User: The target is ThiamineS protein from Methanosarcinales.

Target sequence: MDMNRKNDITVDVKIVPDDNSEQSVNIEKGATYEDLLKKLDINEESVIVLNDGNATPIDGVIESGKIQVLKITSGG

Starting nanobody: EVQLVESGGGVVQPGGSLRLSCVASRIILSRHVNAWYRQTPGNQRDWLATITIDGITVYADSVKGRFTVSRDNAKNTVYLQMNSLRPEDTALYYCRDLDDDYWGQGTLVTVSS

Structure prediction before any mutation:
């Protein structure tokens, strides 16, 4: 379980297609989308990350915007 | 209220083609991320294809090269062109608005010899 730290930011993430999957995640300031996926225990090869509806490289630093994680495999 | 209505399903022989349409009311589809899914009985809905707001398309491996998602902004419609259809493509097909999480009611595609 993650502990909030002074250098943490909170990001809102929606995991698609899961119902009611919008959640707030605490993560280090300057983290990448790849770091976010690791924190969520999501295999980066099984998803596409969207920022404000646009596909984004996972090695990019998280910017302000709505983050959607689109599952592209049937992972249950 | 927002509605997504799929159409274009039907019965087709293996190797055939169909084009599905998803027409939206009360939302502008080109301002949302849109996706196609399908479902067989007793299974969860499987993701097939997504078209992003800036028009980038991505596909599940199972349909890559056979299916093409596109959008006609003037008609507020998203399409799924399905080529080289196989019996395992038989399913109920749904369009989905990923931003506000709206689903259509589905259109049935049956691929049989």

Reply: All structures and binding outcomes here are computed predictions, untested by experiment.

User: With each chain numbered sequentially, is the p.Thr50Leu nanobody a stronger binder?

Reply: Yes, it is predicted to be far stronger and becomes the template. In CDR2, Thr50 rests against target Leu70, whereas leucine only grazes Leu70 and Ile48. The benefit may be indirect: binder Trp47 and Leu98 gain hydrophobic contacts, and binder Asp99 hydrogen-bonds to target Gln68.

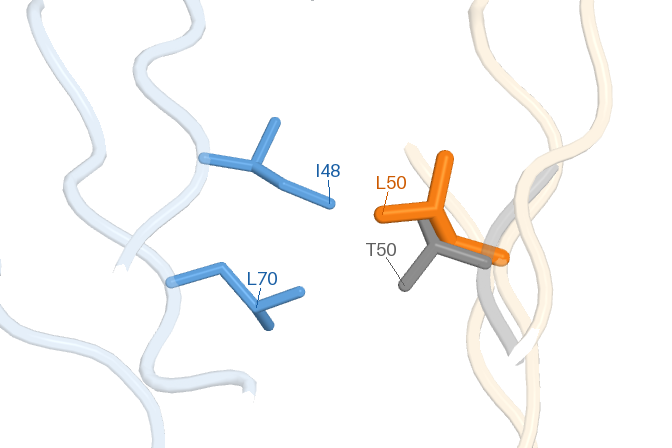
Substitution p.Thr50Leu, old side chain gray and new orange, with target Ile48 and Leu70 in blue. Here and below, any dashes link polar atoms that lie close in one sampled model; the text goes by what most predictions agree on, which may be fewer bonds.

User: I need a binder at least as good as the template. Does p.Leu98Tyr clear that bar?

Reply: No, its predicted binding falls far short. In CDR3, Leu98 contacts target Val16 and Leu70, and its backbone bonds to Gln68. Tyrosine keeps Val16 but hydrogen-bonds to the target's Lys71 backbone in a different pose, suggesting the ring fits this hydrophobic patch poorly.

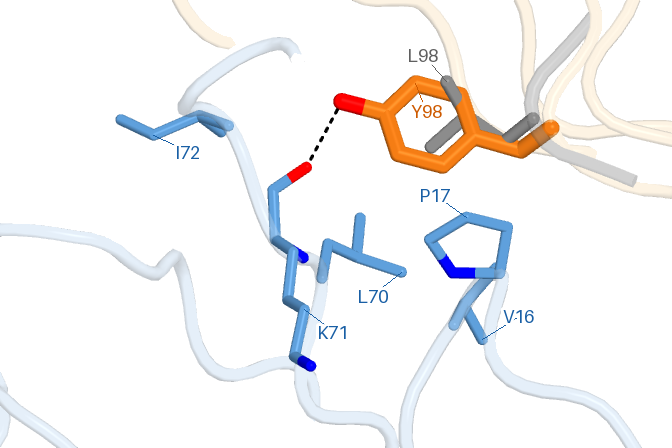
Substitution p.Leu98Tyr with target Val16, Leu70 and Lys71.

User: Is p.Thr52Ile + p.Leu98Phe stronger or weaker than the template?

Reply: Far weaker, as modelled. Ile52 sits closer to target Leu50 and Gly53 than threonine does, and Phe98 adds target Ile72. However, the pose shifts, and binder Val33 and Trp47 lose contacts. Extra bulk may be responsible, though neither substitution is isolated.

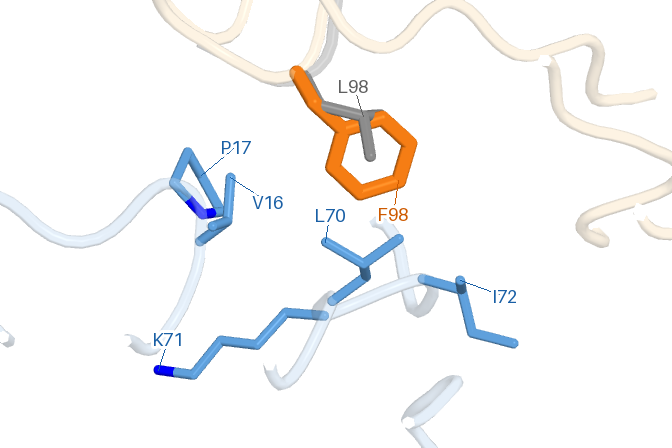
Substitution p.Leu98Phe with target Val16, Leu70 and Ile72.

User: Evaluate how p.Asp99Ser affects the binder.

Reply: It is expected to underperform the template badly. Asp99 forms a salt bridge with target Lys66 and a hydrogen bond with Gln68. Short, neutral serine yields no reliable pose, so the carboxylate probably anchors CDR3.

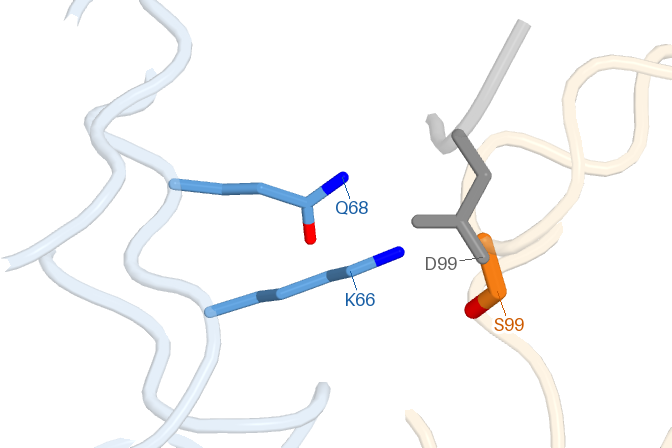
Substitution p.Asp99Ser with target Lys66 and Gln68.

User: Is p.Ile53Glu a weaker or stronger partner for the target?

Reply: Weaker, the prediction suggests. Binder Ile53 lies against target Gly53, their backbones hydrogen-bonded. Glutamate instead pairs with target Lys14 in another pose, a salt bridge that apparently cannot replace the original fit.

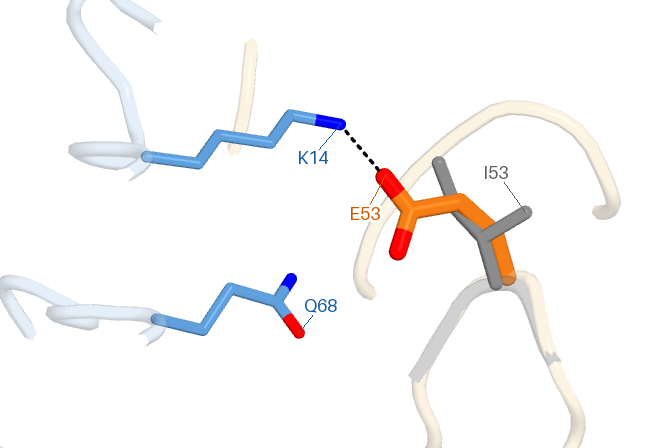
Substitution p.Ile53Glu with target Lys14 and Gln68.

User: Is p.Leu50Val + p.Tyr59Val a stronger binder?

Reply: Yes, it is predicted to be stronger, and both substitutions enter the template. Val50 nestles against target Pro17 and Leu70, replacing leucine's glancing contacts. The pose shifts, bringing binder Trp47 onto Pro17 and letting binder Tyr37 bond to that proline's backbone. Position 59 has no steady contact either way, but this trial cannot apportion the credit.

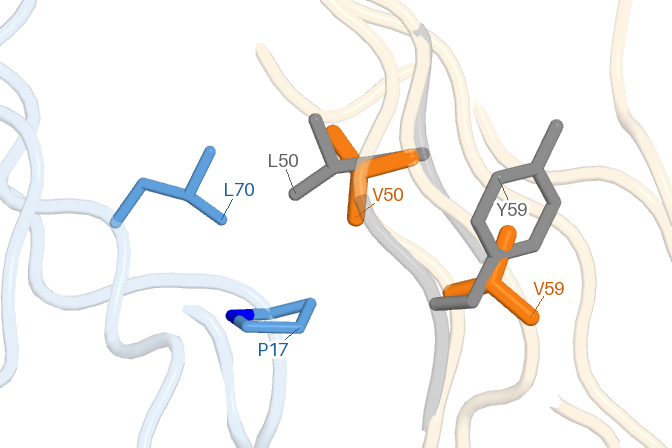
Substitutions p.Leu50Val + p.Tyr59Val with target Pro17 and Leu70.

User: Does p.Ile53Tyr at least match this template?

Reply: No, it falls far short in the prediction. Isoleucine's packing and backbone bond with target Gly53 give way to no dependable pose. A large ring may not fit where the two backbones come so close.

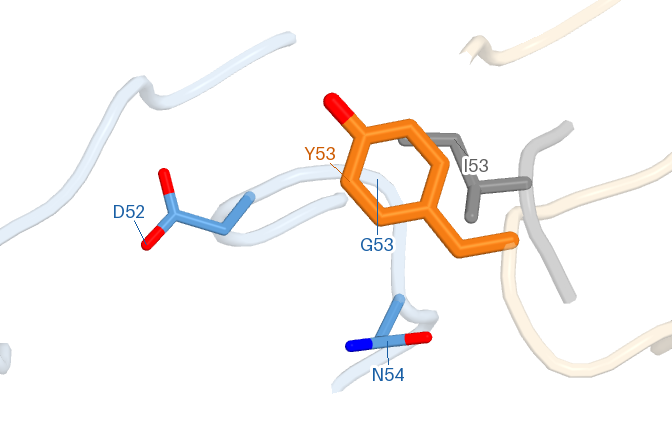
Substitution p.Ile53Tyr with target Asp52, Gly53 and Asn54.

User: Is p.Arg96His + p.Asp100Asn stronger or weaker?

Reply: Neither: predicted binding is about on par, and the template stays. Arg96 leans on target Asn20, while histidine brushes Val16 and Pro17. Either residue at binder position 100 only skims target Lys14. As the pose shifts, binder Trp47 trades target Pro17 for Ile48, Leu70 and Ile72, perhaps offsetting the losses.

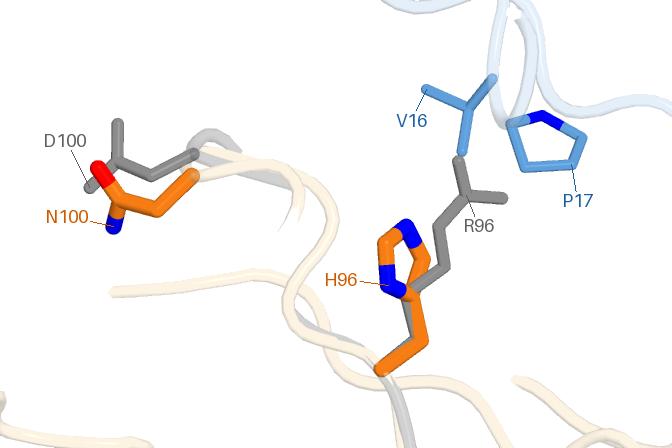
Substitutions p.Arg96His + p.Asp100Asn with target Val16 and Pro17.

User: How does p.Asp99Gly compare with the template?

Reply: It is predicted to do far worse. Here Asp99 bonds through its backbone to target Lys14 and pairs with Lys66. Glycine, like serine, leaves the pose uncertain, again pointing to a need for the charge.

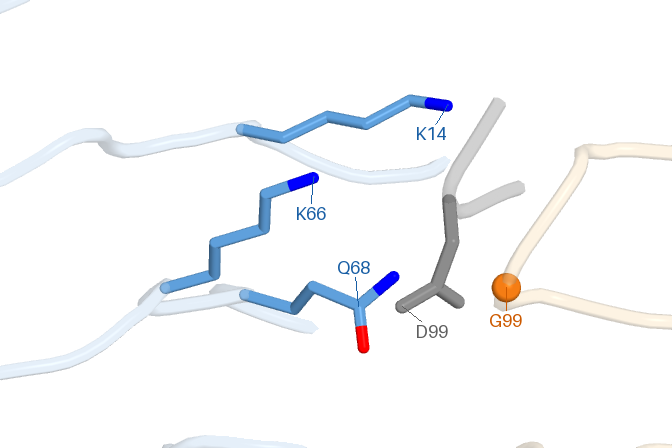
Substitution p.Asp99Gly with target Lys14, Lys66 and Gln68.

User: Does p.Asp101Thr make a weaker or stronger partner?

Reply: Much weaker, it appears from the model. Asp101 merely grazes target Asn20, and threonine makes no lasting contact. Yet binder Arg96 and Leu98 lose Asn20, and binder Asp99 loses its bond to target Lys14, so aspartate may help position CDR3.

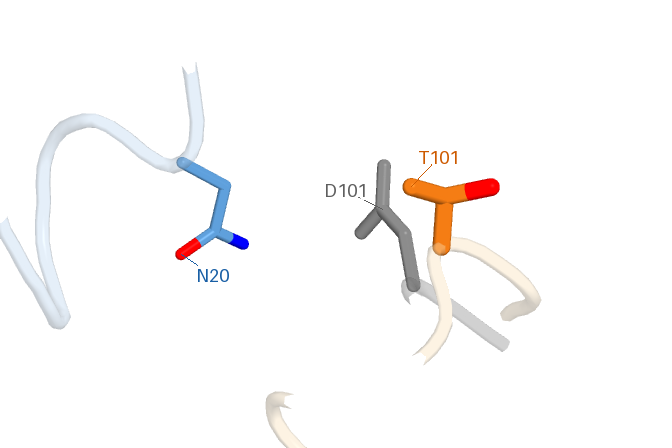
Substitution p.Asp101Thr with target Asn20.

User: Is p.Arg96Lys a stronger binder?

Reply: No, it is predicted to bind about as well and is not kept. Lysine preserves the positive charge but touches target Asn20 more lightly. Binder Leu98 loses its backbone bond to Asn20, while binder Asp101 gains a possibly compensating salt bridge with target Lys14.

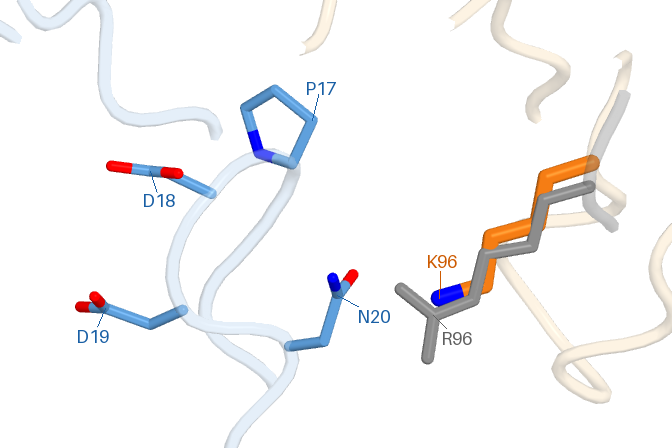
Substitution p.Arg96Lys with target Pro17 through Asn20.

User: Is p.Asp101Asn at least as good as the template?

Reply: No, its computed binding falls short. Asparagine keeps the faint contact with target Asn20 and also brushes Lys14, so the contacts explain little. Since the shape hardly changes, losing negative charge near that lysine is a plausible cause.

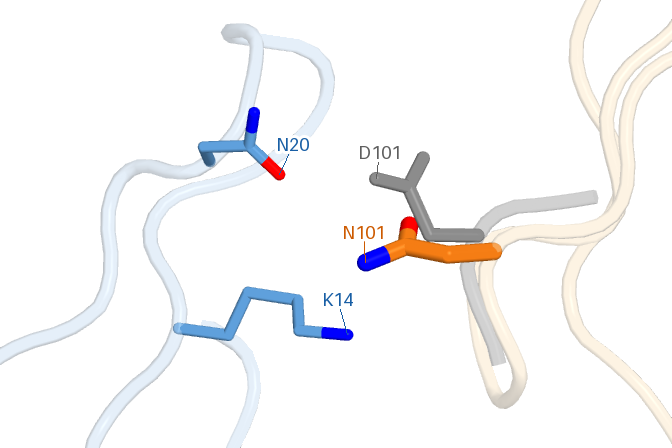
Substitution p.Asp101Asn with target Lys14 and Asn20.

User: Is p.Asp100Glu + p.Asp101Gly stronger or weaker?

Reply: Far weaker, by prediction. The aspartates' light contacts with target Lys14 and Asn20 vanish, and a shifted pose pulls binder Tyr37, Trp47 and Val50 off target Pro17. This fits the other replacements of Asp101, although Glu100 may contribute.

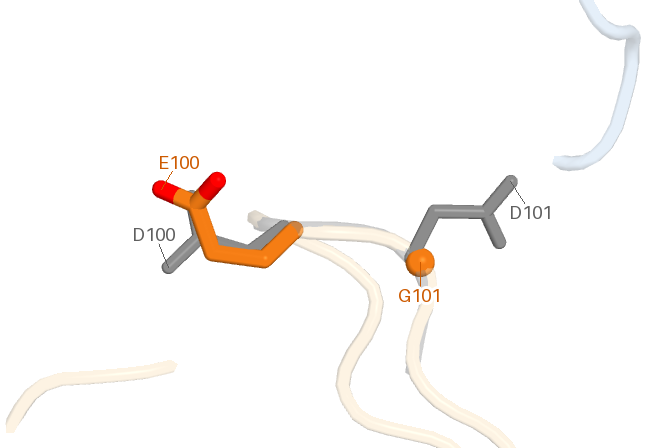
Substitutions p.Asp100Glu + p.Asp101Gly, with the old binder laid onto the new pose.

User: Evaluate p.Val33Leu against the template.

Reply: It probably underperforms, according to the model. In CDR1, Val33 meets target Leu50 and Gly53, whereas leucine meets Leu50 and Gln68. Binder Asp54 loses its backbone bond to target Asn54, and binder Leu98 leaves target Val16, suggesting the longer side chain disturbs its surroundings.

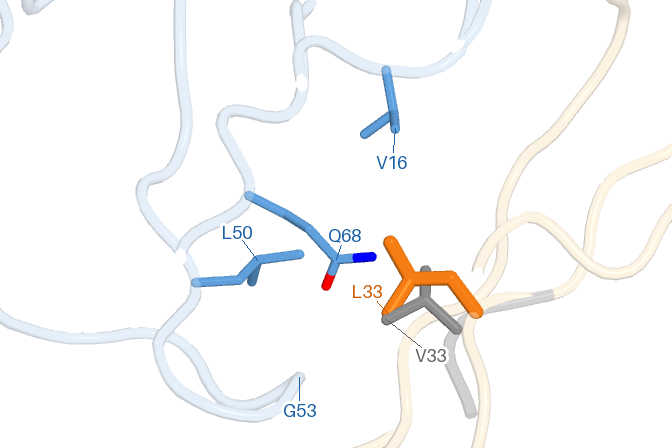
Substitution p.Val33Leu with target Val16, Leu50, Gly53 and Gln68.

User: Is p.Asp54Glu + p.Arg96Lys a weaker or stronger partner?

Reply: Apparently neither, as computed, so the template stands. Glu54 still touches target Asn54 but lacks aspartate's hydrogen bonds to Asn54 and Ala55, and binder position 96 loses target Asn20. In the shifted pose, binder Trp47 moves from target Pro17 to Ile48, Leu70 and Ile72, which may compensate.

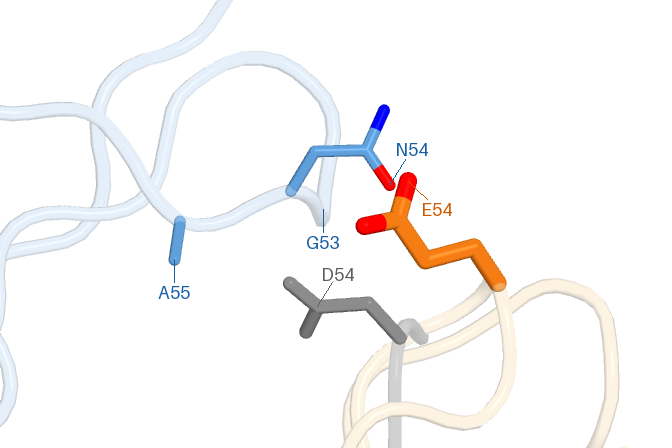
Substitution p.Asp54Glu with target Gly53, Asn54 and Ala55.

User: Is p.Ile53Val a stronger binder?

Reply: Yes, it is modelled as stronger and becomes the template. Valine retains isoleucine's backbone bond and packing with target Gly53 and adds contact with Asn54. Being one carbon smaller, it may sit more snugly against this loop, even though binder Val33 loses Gly53 and binder Asp54 loses a backbone bond.

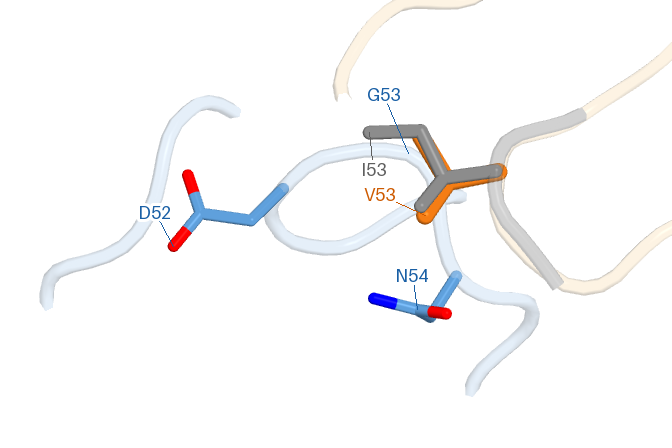
Substitution p.Ile53Val with target Asp52, Gly53 and Asn54.

User: Does p.Thr52Phe + p.Val53Ser clear the bar this template sets?

Reply: No, it is predicted to miss by a wide margin. Thr52 rests on target Leu50, and Val53 on target Gly53 and Asn54, but the variant finds no convincing pose. Phenylalanine may crowd the site, serine may offer too little nonpolar surface, or both.

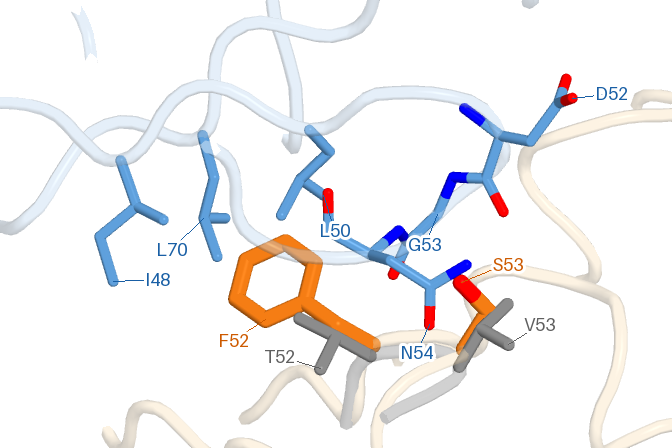
Substitutions p.Thr52Phe + p.Val53Ser laid onto the template's pose, with target Leu50, Gly53 and Asn54.

User: Is p.Arg96Tyr + p.Leu98Tyr stronger or weaker?

Reply: Far weaker in the prediction. Tyr96 presses on target Pro17, which arginine only skims. Tyr98 keeps target Val16 and gains Leu70 but gives up leucine's Pro17 contact and backbone bond to Lys14. The pose shifts, and binder Tyr37, Trp47 and Val50 leave Pro17. Tyr98 is the likelier cause, having fared poorly alone on an earlier template.

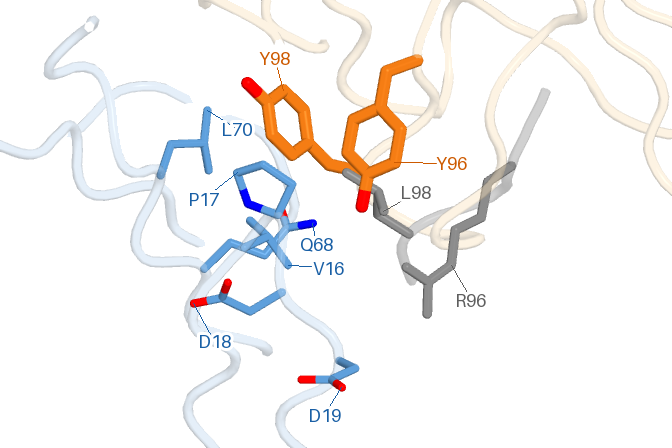
Substitutions p.Arg96Tyr + p.Leu98Tyr with target Val16, Pro17 and Leu70.

User: Which design is best overall?

Reply: The one carrying p.Thr50Val + p.Ile53Val + p.Tyr59Val. It is predicted to bind far better than the start, with a confidently modelled interface.

Final sequence: EVQLVESGGGVVQPGGSLRLSCVASRIILSRHVNAWYRQTPGNQRDWLAVITVDGITVVADSVKGRFTVSRDNAKNTVYLQMNSLRPEDTALYYCRDLDDDYWGQGTLVTVSS

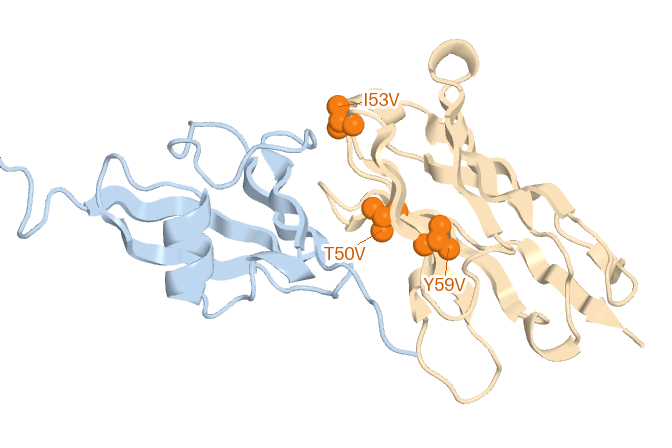
The final complex, target pale blue and binder pale orange, with side chains that differ from the start as orange spheres.

User: What does this target want from a binder?

Reply: The predictions favor compact, branched side chains in CDR1 and CDR2: Val33 and Thr52 on target Leu50, Val50 on target Pro17 and Leu70, and Val53 backbone to backbone with target Gly53. Framework Tyr37 and Trp47 also engage Pro17.

In CDR3, they favor aliphatic Leu98 on target Val16 and Pro17, with acidic Asp99 and Asp101 paired to target Lys66 and Lys14, respectively. Binder positions 54, 96 and 100 appear to tolerate some substitutions, without gain.

They argue against removing the charge at binder position 99 or 101, lengthening Val33, or placing glutamate at 53. Every variant with an aromatic ring at binder position 52, 53 or 98 is predicted to bind far worse, though the ring at 52 is never tried alone.